The target was chorismate mutase from Streptomyces.

Target sequence: MTDLPLPGSAPGRPSRTSTALPHEESTMTLQTLPTSDKATTEAAIADLRSSIDELDAEILALLERRRELSETVQEVRIAAGGRRTEFSRENVIIKRYADRFGRPGSAIAMKLLEICRGTIKVSR

Starting minibinder sequence: QEEEEEEEEILEEIYRLAIEIIRRIKRRFSKEEAEIYLDYLEYYMRLVERGEIEDALEALKEIKRYI

Predicted starting complex, target first:
């Protein structure tokens, strides 16, 4: 049985593990970032963007795999006399994403399900 | 003739159910939570736009079960 709890009832947020150093009073540091770090900062940003591009490629590949599985599930359900889509299952998925990311998360889930349901025409 | 009446009955049920769902969402949830559930409703109401009215009715029944 898949009963969805109400969204917004205190779902846990993932905690960030960023840790600021405790105050060290032995020396006072007036600067926050040296000026010579602009080139280093730009290089670090470029590296992070390259990593994000790789993640986006992985995400797209996962979406394609998910769509293929969802289409297979739909075919099996239809062959067994059921409906193409099980909406109670879709609600569980939407809730999972909303619990993690709020309204943007549910929006992602709804678009993902739309893509994977097999009702979206893919033009050449 | 009878098919058109049956479709009209399904559409009427869909819109009655949608109104009830909206009323329940607004009564039970904060503004931000309500927006999430209203997005759920809008997502499934698009099935009506595509002519998938039987699927739309089933989807709305499932939303009502969870709120």
């Amino acid at each position: 049985m898949t009963d969805l709890p109400l969204p917004g009832s205190a779902p846990g947020r993932p905690s960030r593990t960023s840790t600021a150093l405790p105050h060290e009073e032995s020396t006072m540091t007036l600067q926050t970032l040296p000026t010579s770090d602009k080139a280093t900062t730009e290089a670090a940003i470029a590296d992070l963007r390259s990593s994000i591009d790789e993640l986006d490629a992985e995400i797209l590949a996962l979406l394609e795999r998910r769509r293929e599985l969802s289409e297979t599930v739909q075919e099996v359900r239809i062959a067994a006399g059921g409906r193409r889509t099980e909406f109670s299952r879709e609600n569980v998925i939407i809730k999972r994403y909303a619990d993690r990311f709020g309204r943007p998360g549910s929006a992602i889930a709804m678009k993902l399900l739309e893509i994977c349901r097999g009702t979206i025409k893919v033009s050449r | 003739q009878e098919e058109e009446e049956e479709e009209e009955e399904i559409l009427e049920e869909i819109y009655r159910l949608a109104i009830e769902i909206i009323r329940r969402i607004k009564r039970r949830f904060s503004k931000e939570e309500a927006e999430i559930y209203l997005d759920y409703l809008e997502y499934y109401m698009r099935l009506v736009e595509r002519g998938e009215i039987e699927d739309a009715l089933e989807a709305l029944k499932e939303i009502k079960r969870y709120i």

All structures and binding outcomes described here were computed, not measured.

## Design 1: F29M and E35K

With F29M and E35K, the binder performed about as well in silico as the starting sequence, which remained the current lead. The changes replaced a loop phenylalanine with a flexible methionine and reversed a charge in the binder's second helix. Neither sequence could be placed reliably on the target, so there were no contacts to interpret.

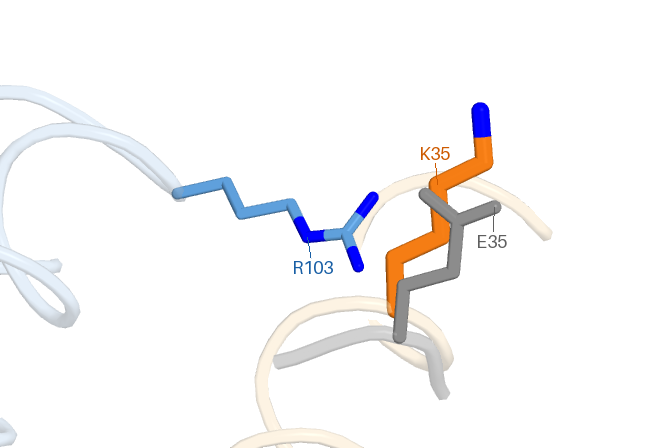
The binder's E35K change near target Arg103, with the old side chain in gray, the new one in orange and the target in blue. The close-ups each come from a single predicted structure, whose polar contacts are dashed; a bond that most other predictions lack is treated as absent in the text.

## Design 2: Y43M and E58Y

The calculation had no real preference between the current lead and a design carrying Y43M and E58Y. The binder lost an aromatic ring from its second helix and gained one, in place of an acid, on its third. Its position on the target stayed uncertain, and neither change was kept.

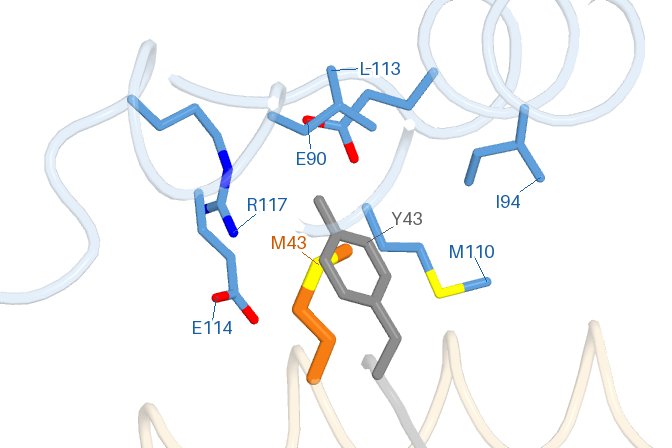
Y43M on the binder, shown with target Glu90, Ile94, Met110, Leu113, Glu114 and Arg117.

## Design 3: D55E and Y66F

D55E and Y66F, both in the binder's third helix, left the design roughly level with the current lead in silico. This sequence did, however, settle into a defined position. Binder Glu55, one methylene longer than the original aspartate, lay against target Arg83 and Phe87. Binder Phe66, a ring without tyrosine's hydroxyl, rested on target Asn91 and Lys95. These contacts brought no evident advantage, and the starting sequence stayed in place.

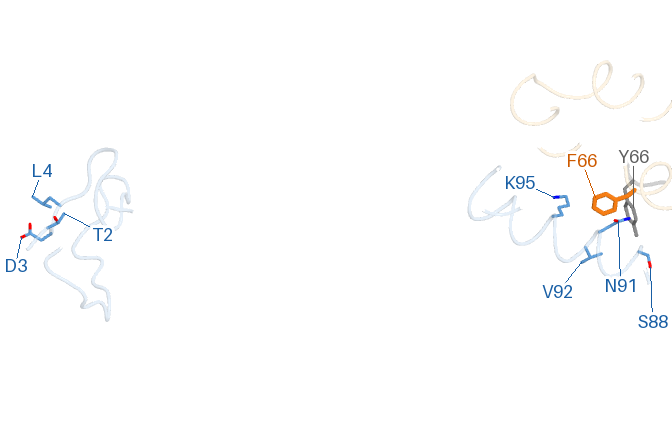
The binder's Y66F change, with target residues including Ser88, Asn91, Val92 and Lys95.

## Design 4: Y40G and Y43E

Combining Y40G with Y43E gave a design that underperformed the current lead in silico. Neither had a dependable binding geometry, so any explanation rested on general chemistry. Removing two tyrosines from the same face of the binder's second helix took away surface that could be buried, and glycine may also have loosened the helix.

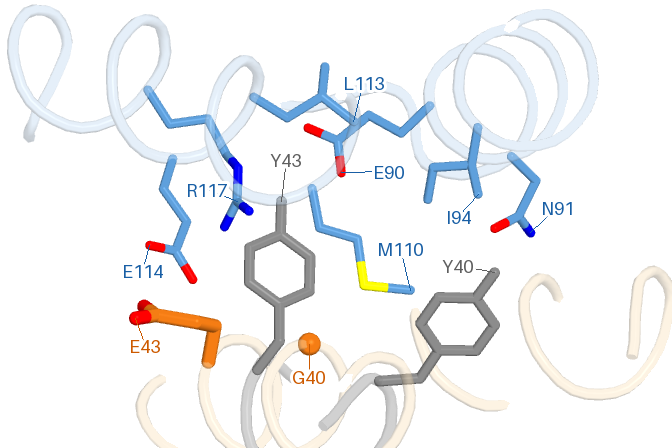
Y40G and Y43E on the binder, with target residues including Glu90, Asn91, Ile94, Met110 and Glu114.

## Design 5: D39I and R46L

The calculation disfavored D39I and R46L relative to the current lead. Each exchanged a charged residue in the binder's second helix for a branched hydrocarbon. The added hydrophobic surface did not produce a well-defined complex, and no contacts were available to account for the decline.

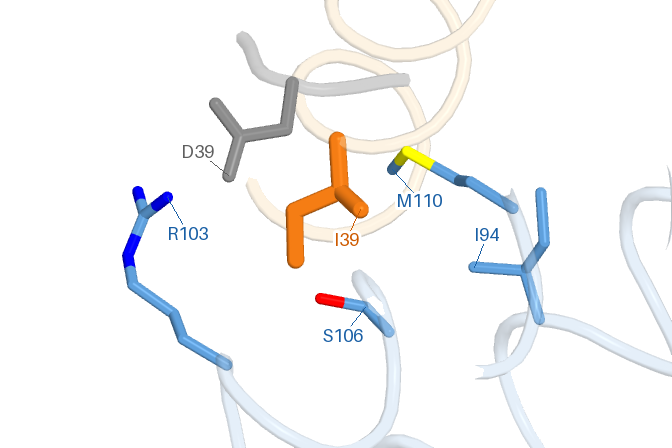
The binder's D39I change beside target Ile94, Arg103, Ser106 and Met110.

## Design 6: D55E and E62I

D55E appeared again, now with E62I, and the design underperformed the current lead in silico. Unlike design 3, it found no clear position on the target. The difference could have come from putting isoleucine in place of the binder's Glu62, from the absence of Y66F, or from both. D55E was evidently no guarantee of a defined complex.

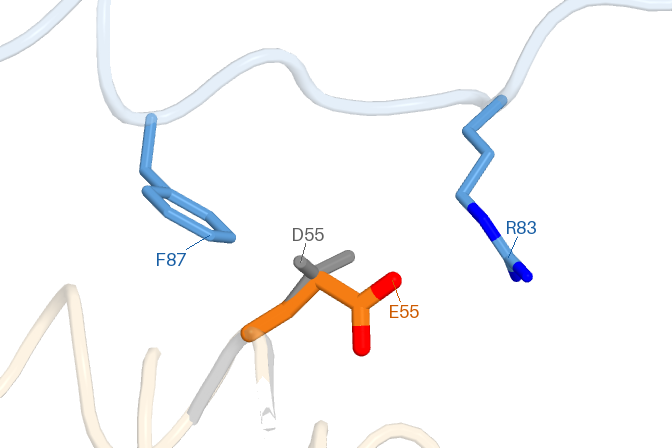
D55E near target Arg83 and Phe87, with the old binder superimposed on the new binder's position.

## Design 7: E33L and Y40D

A design with E33L and Y40D was disfavored by the calculation against the current lead. Both changes lay in the binder's second helix, and the complex was again too uncertain to read. As in design 4, a much smaller residue had replaced binder Tyr40, hinting that bulk mattered there, though neither design tested that position alone.

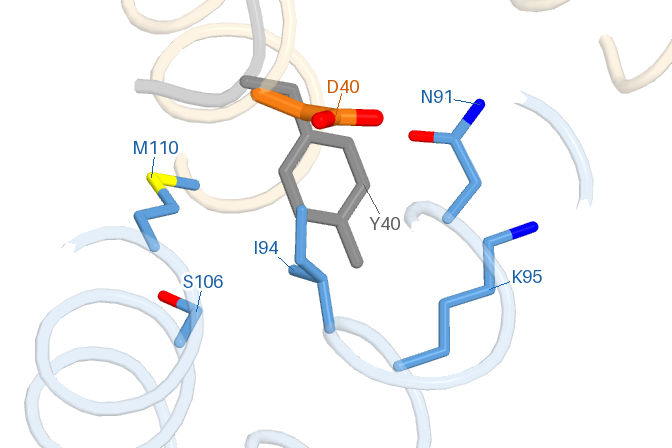
Y40D on the binder, drawn with target Asn91, Ile94, Lys95, Ser106 and Met110.

## Design 8: D39M and Y66F

D39M together with Y66F outperformed the current lead in silico by a wide margin. Both changes were carried forward, making this design the current lead.

Where the starting binder had lacked a defined site, two helices now engaged the target. On the second helix, binder Met39 lay against target Arg103, Ser106, Ala107 and Met110. A flexible, uncharged side chain plausibly fitted this patch better than a short aspartate, which is costly to strip of water. On the third helix, binder Phe66 met target Asn91, Val92 and Lys95.

Y66F had brought no gain alongside D55E, which pointed toward Met39 or the combination, but neither change was isolated. Isoleucine at binder position 39 had accompanied a decline in design 5, so side-chain shape or the partner change probably mattered as well as hydrophobicity.

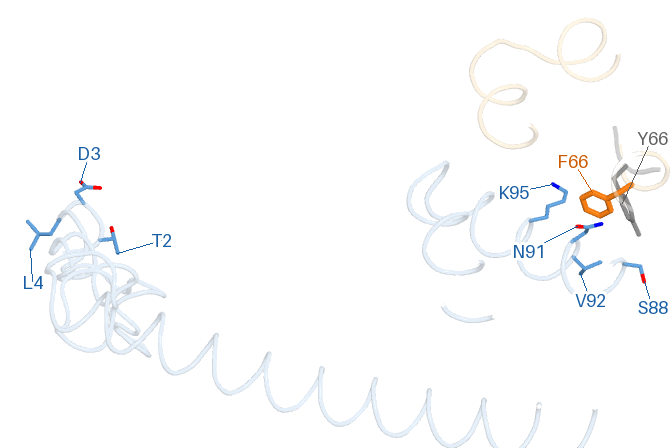
Y66F on the binder, with nearby target residues including Ser88, Asn91, Val92 and Lys95.

## Design 9: Y43K and Y44Q

The calculation strongly disfavored Y43K and Y44Q compared with the current lead. In the lead, binder Tyr43 had pressed against target Ile94, Met110 and Glu114 while hydrogen bonding to Glu90 and Arg117. Binder Tyr44 had contacted target Phe87 and Asn91, with hydrogen bonds to Glu90 and Asn91.

With lysine and glutamine in their places, the binder could no longer be positioned reliably. Both can form hydrogen bonds, but neither offers a broad, rigid ring, so the loss of aromatic packing at one or both positions was a likely cause.

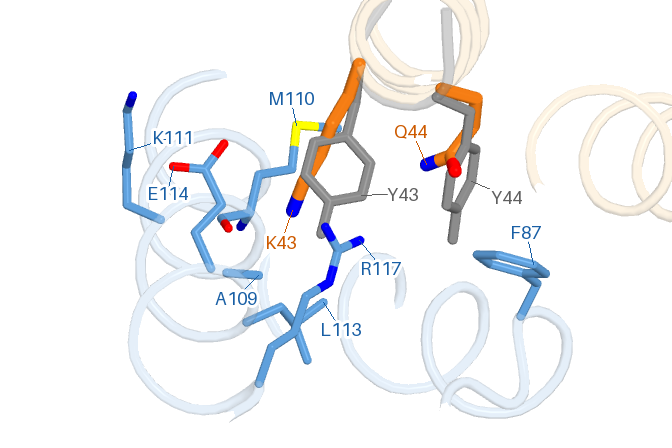
The Y43K and Y44Q variant overlaid on the earlier design's position, with target residues including Phe87, Met110, Glu114 and Arg117.

## Design 10: Y40M and Y43F

With Y40M and Y43F, the binder outperformed the current lead in silico and took its place. Binder Met40 kept the tyrosine's contacts with target Asn91 and Ile94, but gave up the contact with Met110 and a hydrogen bond to the backbone of Lys95. Binder Phe43 lost the hydrogen bonds to target Glu90 and Arg117, stayed against Ile94, Met110 and Glu114, and now also packed against Leu113 and Arg117. Elsewhere, binder Ile36 gained a contact with target Ala98.

The design thus improved while shedding hydrogen bonds. One reading was that the patch around target Ile94, Met110 and Leu113 rewarded nonpolar fit more than hydroxyl groups, although the share of each change was unknown.

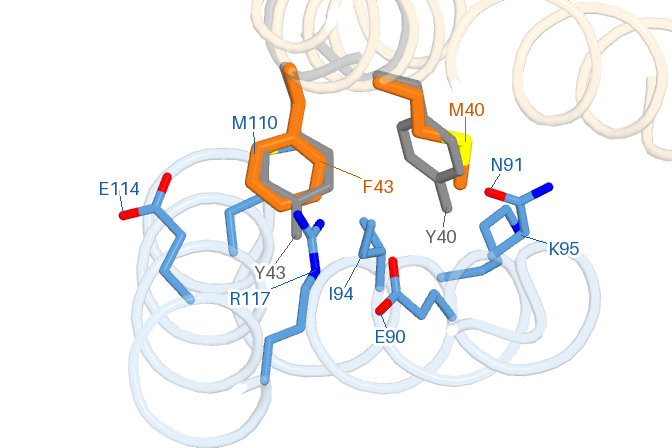
The binder's Y40M and Y43F changes among target Glu90, Asn91, Ile94, Lys95, Met110, Glu114 and Arg117.

## Design 11: E35R and E58Y

E35R and E58Y underperformed the current lead in silico. Binder Glu35 had lain against target Arg103, and arginine kept that contact while bringing two positive charges close together. Binder Tyr58 touched target Arg83 and Phe87, just as the glutamate had. Repulsion at binder position 35 was a plausible cause, though removing an acid from beside target Arg83 might also have contributed.

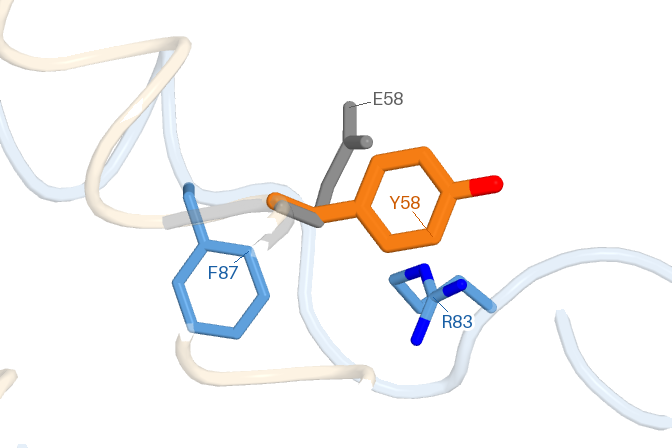
E58Y on the binder, next to target Arg83 and Phe87.

## Design 12: Y44F and E58H

The pairing of Y44F and E58H was heavily disfavored by the calculation relative to the current lead. Binder Tyr44 had rested on target Phe87 and hydrogen bonded to Glu90. Phenylalanine lost that bond and packed against target Phe87, Glu90 and Ile94. Binder His58 kept the contacts with target Arg83 and Phe87 and added a hydrogen bond to Arg83, while binder Glu62 reached target Ser88.

The contacts alone did not explain so large a drop. Possibly the ring covered a target carboxylate without offering it a polar partner, or the binder missed the negative charge at position 58.

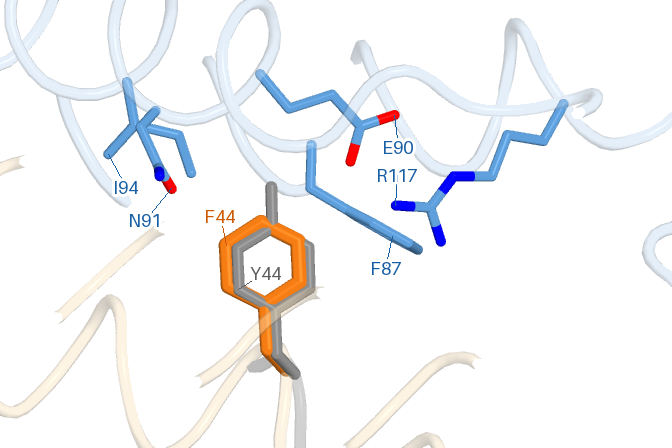
The binder's Y44F change, with target Phe87, Glu90, Asn91, Ile94 and Arg117.

## Design 13: A59D and I63V

A design carrying A59D and I63V greatly underperformed the current lead in silico. In the lead's third helix, Ala59 had sat against target Phe87, and Ile63 had only grazed target Asn91. After the changes, no dependable complex emerged. Forcing a charged aspartate against an aromatic face seemed the likelier problem, but the smaller valine could also have disturbed the binder's own packing.

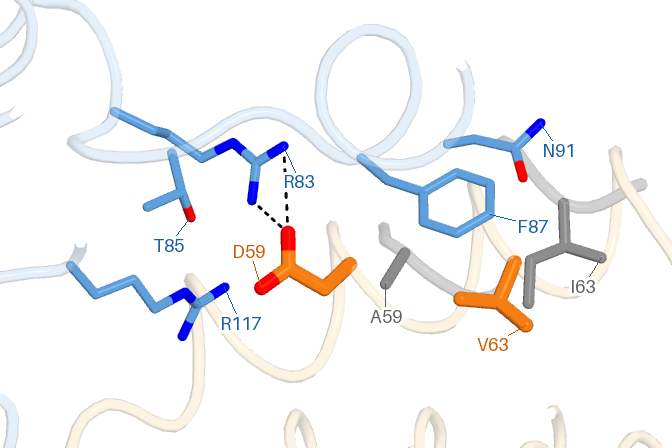
A59D and I63V on the binder, shown with target Arg83, Thr85, Phe87, Asn91 and Arg117.

## Design 14: E58G and I63R

Against the current lead, the calculation disfavored E58G and I63R by a large margin. Binder Glu58 had contacted target Arg83 and Phe87, with binder Ile63 at the fringe of target Asn91, whereas the new sequence had no clear placement. Glycine removed a contacting side chain and may have weakened the third helix. Arginine put a long, charged group where the binder may have needed a hydrophobic one.

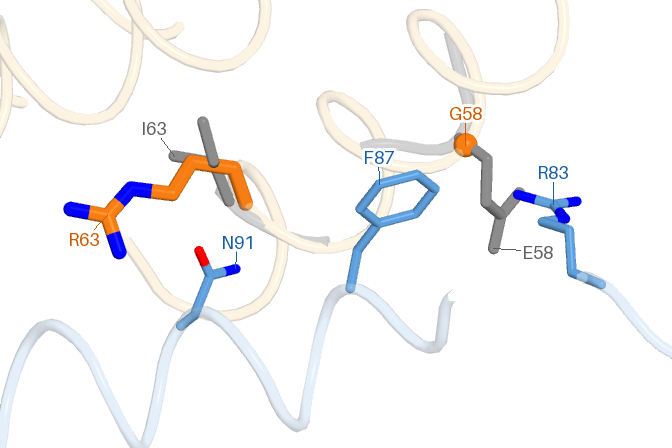
The binder's E58G and I63R changes near target Arg83, Phe87 and Asn91.

## Design 15: E35A and I63L

E35A and I63L were favored by the calculation over the current lead, and both were carried forward. Direct contacts hardly changed: binder Ala35 still touched target Arg103, and binder Leu63, like the isoleucine, only brushed target Asn91. Binder Tyr44 lost its hydrogen bond to target Glu90 and now lay against Asn91, to which it hydrogen bonded instead.

These contacts gave no clear reason for the gain. Alanine and leucine both suit helices well, so a steadier binder or a small adjustment in helix packing was a possible explanation.

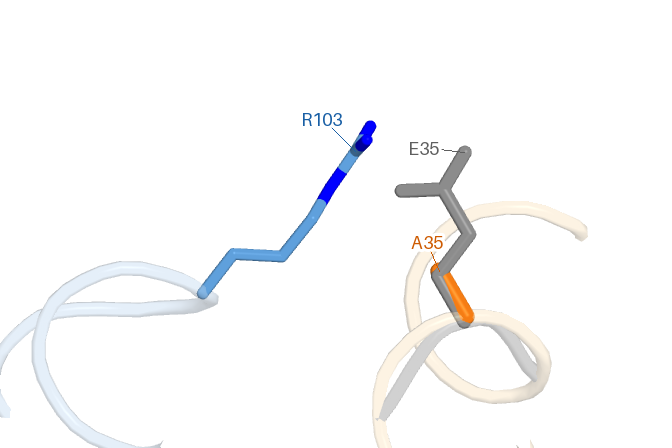
E35A on the binder, beside target Arg103.

## Design 16: Y44R and A59W

Introducing Y44R and A59W made the binder underperform the current lead severely in silico. Binder Tyr44 had packed against target Phe87 and Asn91 and hydrogen bonded to the latter, while binder Ala59 had also touched Phe87. The altered binder could not be placed with any certainty. Tryptophan was probably too large for the space alanine had occupied, and arginine replaced a ring with a flexible, charged chain. Either could have disrupted the fit around target Phe87.

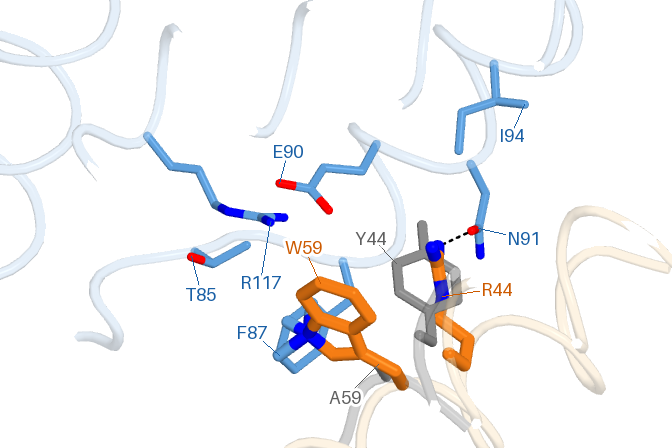
The binder's Y44R and A59W changes, with target Thr85, Phe87, Glu90, Asn91, Ile94 and Arg117.

## What the predictions favored

Design 15 was the best overall and far outperformed the starting binder in silico. It carried E35A, D39M, Y40M, Y43F, I63L and Y66F, and its predicted interface was well defined.

Final sequence: QEEEEEEEEILEEIYRLAIEIIRRIKRRFSKEEAAIYLMMLEFYMRLVERGEIEDALEALKELKRFI

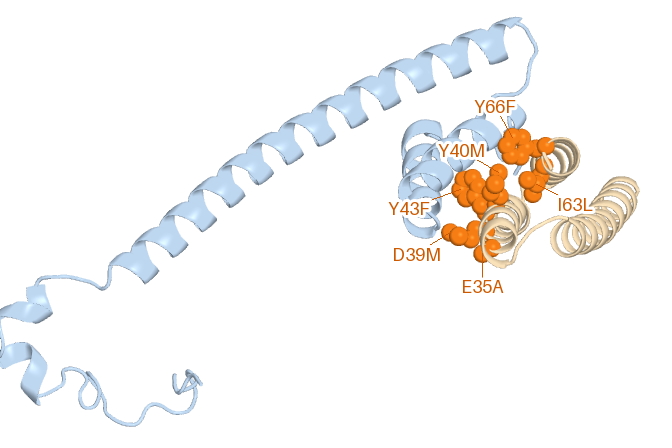
The whole final complex, with the target in pale blue, the binder in pale orange and the side chains that differ from the start as orange spheres.

The predictions favored large nonpolar side chains on the binder's second helix, with Met40 and Phe43 covering target Ile94 and Met110, and Phe43 also reaching target Leu113. Binder Ala35, Ile36 and Met39 offered uncharged surface to target Arg103, while Phe66 on the binder's third helix lay against target Asn91, Val92 and Lys95.

Target Phe87 formed the other center of the modelled interface, surrounded by binder Tyr44, Leu47, Asp55, Glu58, Ala59 and Glu62. Here the favored designs kept a ring with a hydroxyl at binder position 44, an acid at 58 and a small residue at 59, with leucine or isoleucine nearby at 63. Predicted salt bridges joined binder Asp55 to target Arg83 and binder Arg46 to target Glu114, although Arg46 also sat near the like charge of target Lys111.

The calculation disfavored designs that put glycine or aspartate at binder position 40, a charge at 43 or 63, arginine at 35, or a charged or bulky residue at 59, as well as every design that replaced Tyr44. Because all changes came in pairs, these preferences were inferences about individual positions. Together they pointed to a binder with nonpolar bulk over target Ile94 and Met110, a close fit around Phe87, and no positive charge facing Arg103.